The target was an EthD family reductase from Actinomycetes.

Target sequence: MYTIVILTRPMAGMGREDFLEHYRTTHYDLATKIPGLLYYQQAEVAHGAEGWGVGDEAFPTHVGLSTYTFASREDAEAGFASAEGVAVDADTGTFMDWPSVLFAPATVIQSFGSPV

Starting minibinder sequence: QTSVKFEEISEKEYEAILTIGDEKYKLVFILEDDENAPLIVRLYDKNGELIKEKDLPISKKKRKRLMKRIKKSDKLAQRMFAITVVFYILNN

Modelled complex:
């Protein structure tokens, strides 16, 4: 199992609500079409009073958290190289602050349960 | 097929050559030393003609860190980054 974890935030000039609307509609619809994708999750990152940390760098600026899970690293590379994968990355360029995107590919160690 | 080649030309210049099917793009990232200078991103077509240029107000430390991070990343990350930037420029 191979998972790509991505943290994102709105591009300059875009509000949080408009970002989340595009994220959960257009971006979601594109992402779920990636070949070989086994599991995909979107989450809104909590900020402010219920958040964590102190000081400037302790506060997360990111709003969206995505997980893309594939059977293997090879399958993830093939999925994102497909026309569907290109469309997801193209859509990222329309609404995300791409310089601040955090990209963390990971080998899954363990999993338990169903998230919903 | 989709492929990317991401290279550091100098401390002040990075290039990405991106192929998407029959389309080919070249991105040039220019890092000025001036604290108030933007990150300059130029997009070229397969014939070397400038399609568009964007100036991004990214701090000197952050733009240098970004380019070094992408340079050291694997091909998947470099490709995702390059595609994202091409379509950002085309749509903005």
């Amino acid at each position: 199992m191979y998972t790509i974890v991505i943290l994102t935030r709105p591009m300059a000039g875009m509000g949080r609500e408009d970002f989340l609307e595009h994220y959960r509609t257009t971006h979601y619809d594109l992402a779920t079409k990636i070949p070989g994708l086994l599991y995909y999750q979107q989450a809104e990152v909590a900020h402010g009073a219920e958040g964590w940390g102190v000081g400037d760098e302790a506060f997360p600026t990111h709003v969206g958290l995505s997980t893309y899970t594939f059977a293997s690293r090879e399958d993830a590379e093939a999925g994102f190289a497909s026309a569907e994968g290109v469309a997801v990355d193209a859509d990222t360029g329309t609404f995300m602050d791409w310089p601040s995107v955090l990209f963390a590919p990971a080998t899954v160690i363990q999993s338990f349960g169903s998230p919903v | 097929q989709t492929s990317v080649k991401f290279e550091e030309i100098s401390e002040k210049e990075y290039e990405a050559i991106l192929t998407i099917g029959d389309e080919k793009y070249k991105l040039v990232f220019i890092l000025e030393d001036d604290e108030n200078a933007p990150l300059i991103v130029r997009l070229y077509d397969k014939n070397g003609e400038l399609i568009k240029e964007k100036d991004l107000p990214i701090s000197k430390k952050k733009r240098k860190r970004l380019m070094k991070r992408i340079k050291k990343s694997d091909k998947l990350a470099q490709r995702m980054f390059a595609i994202t930037v091409v379509f950002y420029i085309l749509n903005n």

No measurements stand behind these structures or binding outcomes; all are computed predictions.

There was reason to expect that the first substitution, D74R, made binding much weaker. Asp74, in a binder loop, had formed a salt bridge with the target's Arg73. Reversing its charge probably turned that attraction into repulsion, although the variant could not be placed reliably on the target. The starting design remained the incumbent.

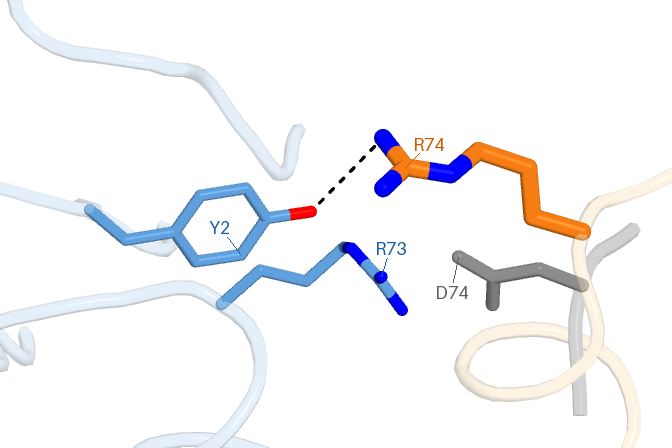
D74R near the target's Tyr2 and Arg73, with the old side chain in gray, the new one in orange and target residues in blue. Dashes in these pictures mark polar contacts in a single prediction; the text follows the consensus of the predictions, so the two can differ.

With A77E, predicted binding suffered. Ala77, on the binder's second helix, had rested against the target's Phe103. Glutamate kept that contact, and the binder's Arg69 gained a hydrogen bond to the backbone of target Val101. The contacts alone therefore did not explain the loss, but a larger, charged side chain may have been a poor neighbor for the aromatic ring. Alanine was retained.

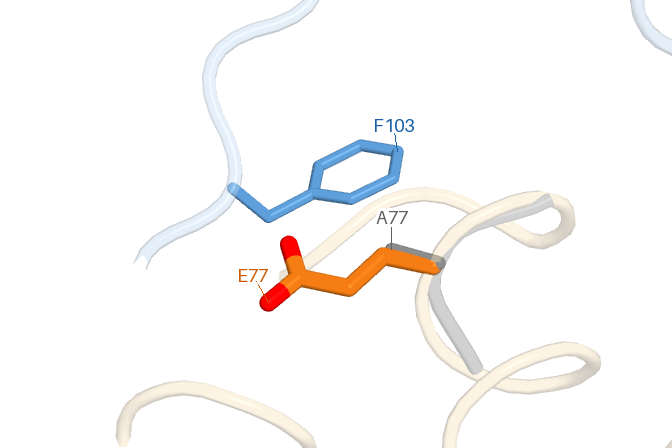
A77E beside the target's Phe103.

With F81R/N91D applied, binding was presumably much reduced. On the binder's second helix, Phe81 had packed against the target's Trp98, while Asn91 only grazed target Thr94. No dependable complex emerged for the variant, which was dropped. Trading an aromatic contact for a charge seemed the likelier cause, but neither substitution was tried alone.

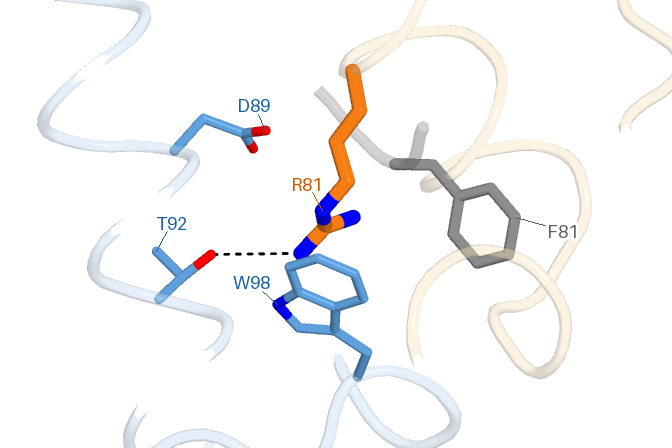
F81R with the target's Asp89, Thr92 and Trp98.

The modelled interaction between the target and the R79F variant suffered. The binder's Arg79, also on the second helix, had hydrogen-bonded to the backbone of target Glu77 and lain against target Ala81. Phenylalanine could not supply that bond, and its rigid ring may have fitted too poorly to compensate. Its placement was uncertain, and the incumbent stood.

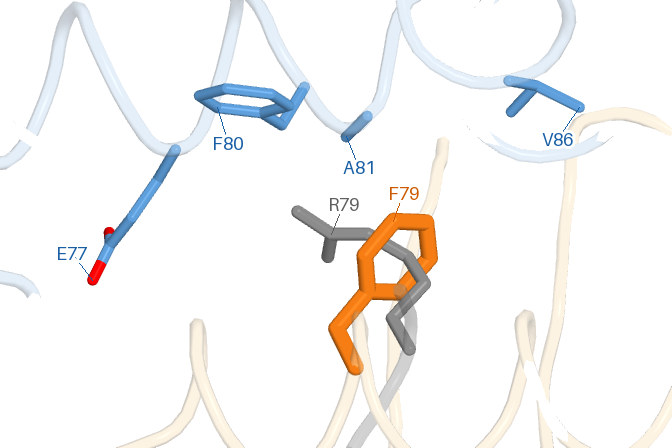
R79F with the target's Glu77, Phe80, Ala81 and Val86.

The I83E substitution was predicted to leave the binder far less able to bind. Ile83, midway along the binder's second helix, had touched the target's Val86 and Asp89. The variant had no convincing bound arrangement and was discarded. A carboxylate there would probably have paid twice, by shedding water beside the valine and by approaching the negatively charged aspartate.

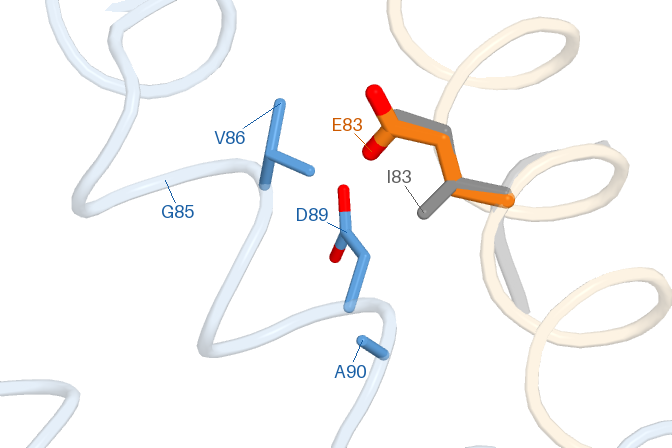
I83E, with the variant laid onto the earlier design's pose, near the target's Gly85, Val86, Asp89 and Ala90.

There was reason to expect that I20V/L76Y made binding much weaker. Ile20, on the binder's second strand, had contacted target Val86, and Leu76, on its second helix, had nestled against target Phe80 and Phe103. Valine may have shortened the first contact, while the bulkier, more polar tyrosine may have crowded the second. Their effects could not be separated, no reliable pose was obtained, and neither was kept.

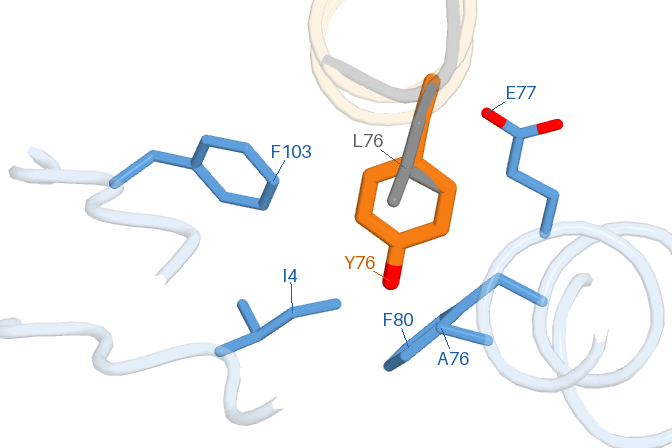
L76Y, with the variant laid onto the earlier design's pose, among the target's Ile4, Ala76, Glu77, Phe80 and Phe103.

As for R79K/N92P, computed binding suffered badly. Lysine preserved the charge of the binder's Arg79, but might not have reproduced its hydrogen bond to the backbone of target Glu77. The binder's terminal Asn92 had only brushed target Met11 and Gly93, though proline could have disturbed the end of the preceding helix. With the complex poorly defined, the size of the loss went unexplained, and the pair was set aside.

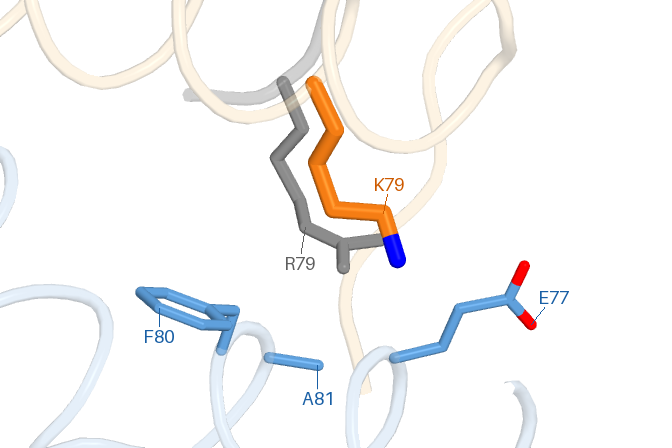
R79K with the target's Glu77, Phe80 and Ala81.

With L66K applied, binding was presumably reduced sharply. Leu66, on the binder's first helix, had made a nonpolar contact with the ring of target Pro99. Lysine gave no trustworthy pose and was not kept, its charged tip perhaps being costly to hold against that hydrophobic surface.

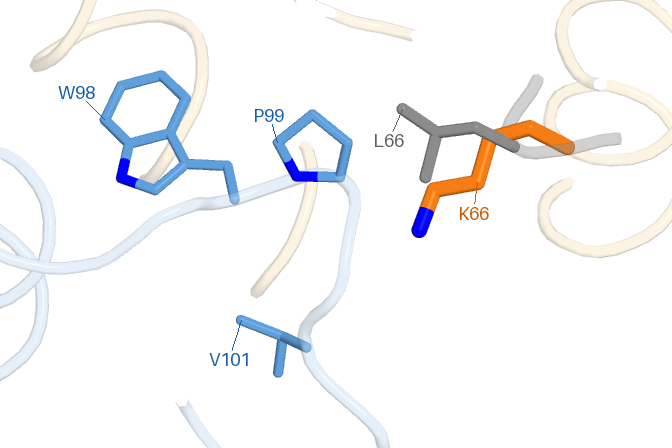
L66K near the target's Trp98, Pro99 and Val101.

The predicted interaction between the target and the A77S/R79L variant suffered. The binder's Ala77 had offered a methyl group to target Phe103, and serine added a hydroxyl there. Leucine removed the hydrogen bond from binder Arg79 to the backbone of target Glu77. Either could have been responsible, and the variant's position was too uncertain to reveal new contacts. The incumbent stayed.

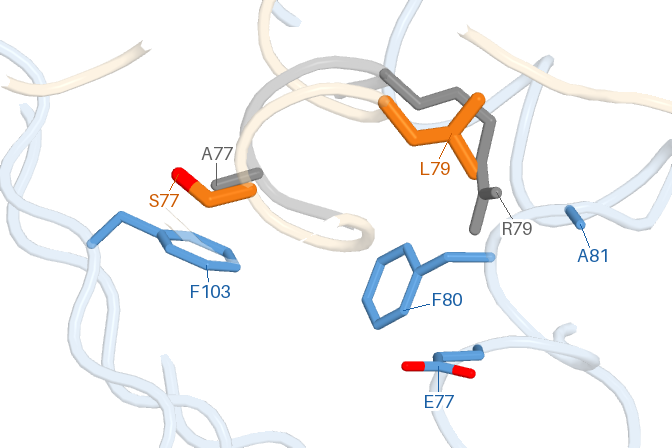
A77S/R79L with the target's Glu77, Phe80, Ala81 and Phe103.

The A77K substitution was expected to leave the binder less able to bind. The small contact between binder Ala77 and target Phe103 gave way to an ill-defined complex, and lysine was rejected. Since glutamate had also fared worse, the difficulty seemed to be bulk or polarity, whatever the sign of the charge.

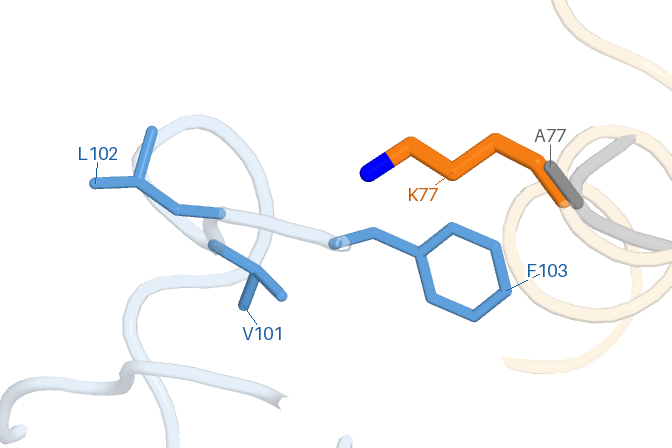
A77K beside the target's Val101, Leu102 and Phe103.

There was reason to expect that L66M made binding neither appreciably stronger nor weaker. Methionine kept the leucine's contact with target Pro99 and also reached target Trp98. Set beside the lysine result, this suggested that binder position 66 needed a nonpolar side chain but allowed some latitude in shape. The extra contact brought no clear advantage, so the starting design was still the incumbent.

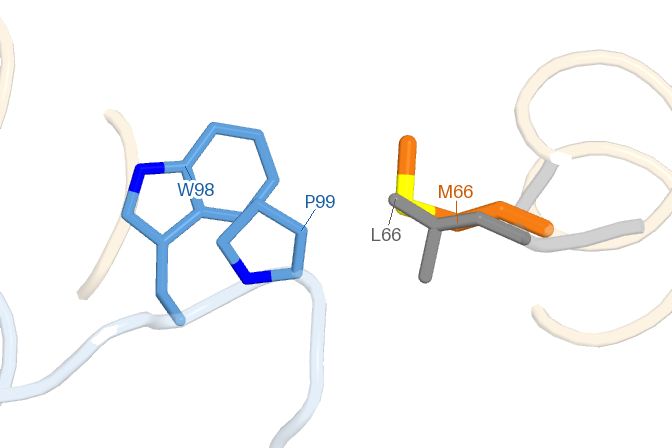
L66M with the target's Trp98 and Pro99.

In the case of E8K/I83T, predicted binding improved. Position 8, on the binder's first strand, made no persistent target contact before or after. The binder's Thr83 retained the isoleucine's contacts with target Val86 and Asp89, and its Phe87 now also met that valine. Threonine, branched like isoleucine but smaller and polar, may have suited this mixed surface and made room for the phenylalanine. An indirect effect of the charge reversal could not be excluded, however, and both substitutions entered the new incumbent.

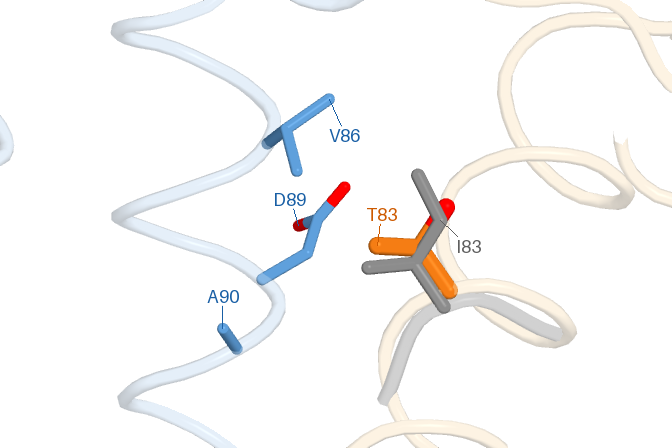
I83T with the target's Val86, Asp89 and Ala90.

With R69Y applied to that incumbent, binding was presumably greatly reduced. Arg69, on the binder's first helix, had made only glancing contact with target Pro99 and Leu102, which hardly accounted for so large a loss. The tyrosine variant could not be positioned with confidence and was dropped. Arginine's ability to reach the target backbone, seen in the A77E design, may have mattered.

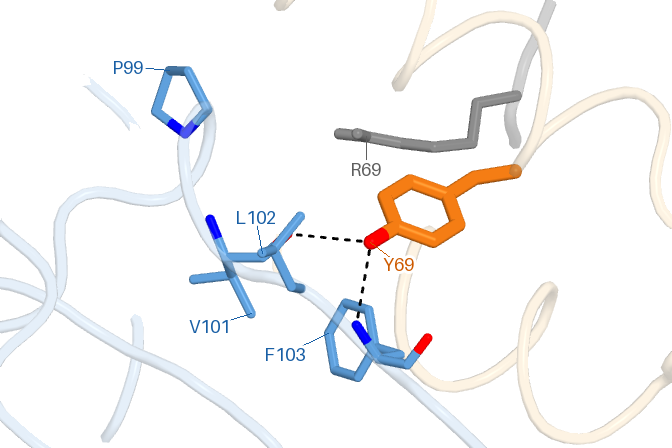
R69Y near the target's Pro99, Val101, Leu102 and Phe103.

The computed interaction between the target and the T83M/V85M variant suffered. On the binder's second helix, Met83 still touched target Asp89 but no longer Val86, while Met85 kept the valine's contact with target Trp98. Elsewhere, binder Thr2 lost its hydrogen bond to the backbone of target Ala81, and binder Ile58 and Leu76 parted from target Pro99 and Phe103, respectively. Binder Thr84 gained packing against target Asp89 and a hydrogen bond to target Trp98, but binder Asp74 came close to the like-charged target Glu77. Together, the longer side chains may have shifted how the binder sat, and neither was carried forward.

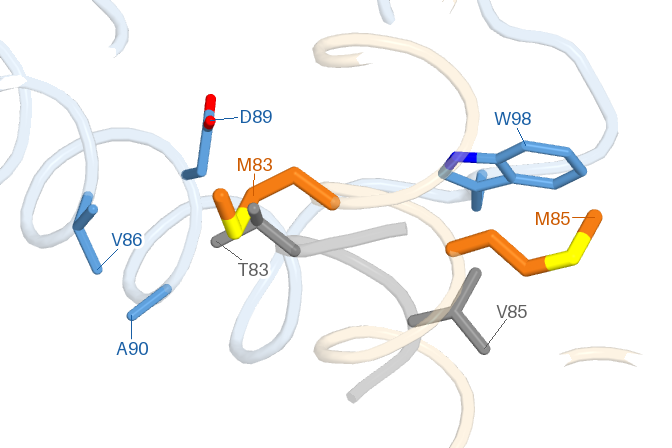
T83M/V85M with the target's Val86, Asp89, Ala90 and Trp98.

The R79M substitution was predicted to leave the binder better able to bind. Methionine gave up the arginine's hydrogen bond to the backbone of target Glu77, kept the contact with target Ala81 and added one with target Phe80. Hydrophobicity alone seemed insufficient, since phenylalanine had fared worse in the starting design, as had leucine alongside A77S. A flexible, unbranched chain probably followed this surface more closely. R79M joined E8K/I83T in the incumbent.

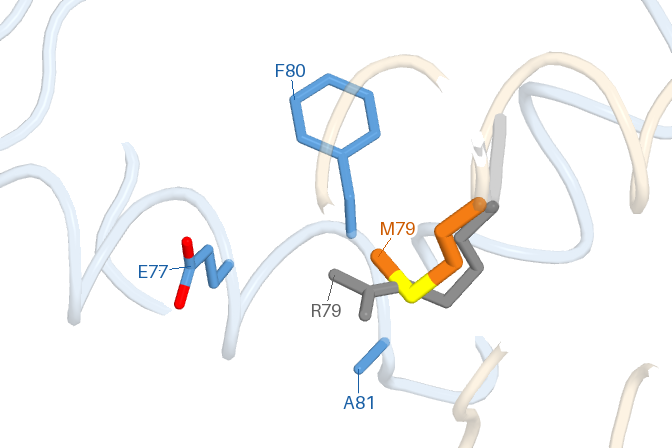
R79M with the target's Glu77, Phe80 and Ala81.

There was reason to expect that A77G made binding stronger. Glycine only skimmed target Phe103, where alanine had packed against it, but binder Asp74 gained a hydrogen bond to target Tyr2. Although glycine usually costs a helix some stability, removing the methyl group may have let this end settle closer to the target. That reading agreed with the poorer showing of every design with a larger residue there, and the substitution was kept.

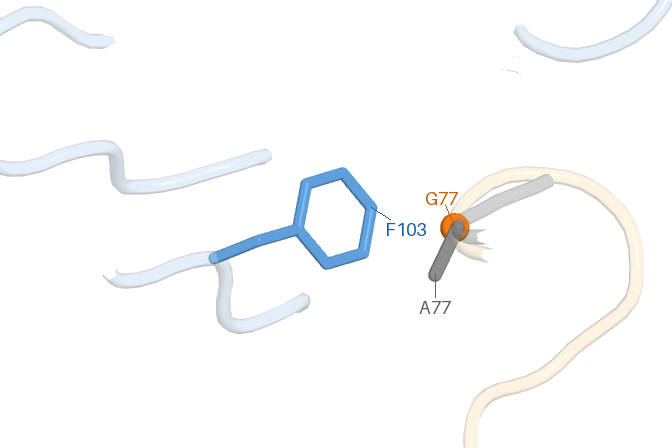
A77G beside the target's Phe103.

The best design overall thus carried E8K/A77G/R79M/I83T. It was predicted to bind far better than the starting design, and its interface was modelled with confidence.

Final minibinder sequence: QTSVKFEKISEKEYEAILTIGDEKYKLVFILEDDENAPLIVRLYDKNGELIKEKDLPISKKKRKRLMKRIKKSDKLGQMMFATTVVFYILNN

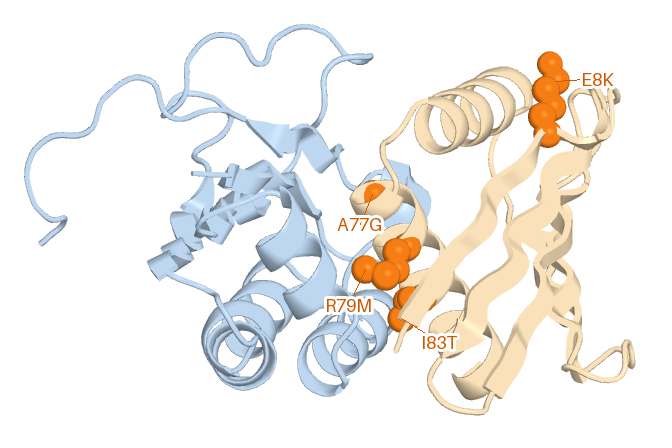
The whole final complex, with the target in pale blue, the binder in pale orange and the side chains that differ from the start as orange spheres.

Taken together, the predictions favored a largely nonpolar interface carried by the binder's second helix. Its Leu76, Met79 and Met80 covered the target patch around Phe80 and Phe103, while its Phe81, Thr84, Val85 and Tyr88 gathered around target Trp98. The binder's Leu56, Ile58 and Leu66 extended that cover over target Trp98 and Pro99, and its Ile20, Thr83 and Phe87 met target Val86. Hydrogen bonds ran from binder Thr2 to the backbone of target Ala81, from binder Arg69 to that of target Pro99 and Val101, from binder Thr84 to that of target Asp89, and from binder Asp74 to target Tyr2. Several of these positions were never varied, so their roles rested on the modelled structure alone.

Where binder positions were varied, the predictions favored leucine or methionine at 66, arginine at 69, aspartate at 74, glycine at 77 and a flexible nonpolar chain at 79. Less directly, the paired substitutions supported a small, uncharged residue at 83 and keeping leucine at 76 and phenylalanine at 81. The predictions argued against a positive charge at 66 or 74, a negative charge facing target Asp89, added bulk at 77, and aromatic rings at 69 or 79.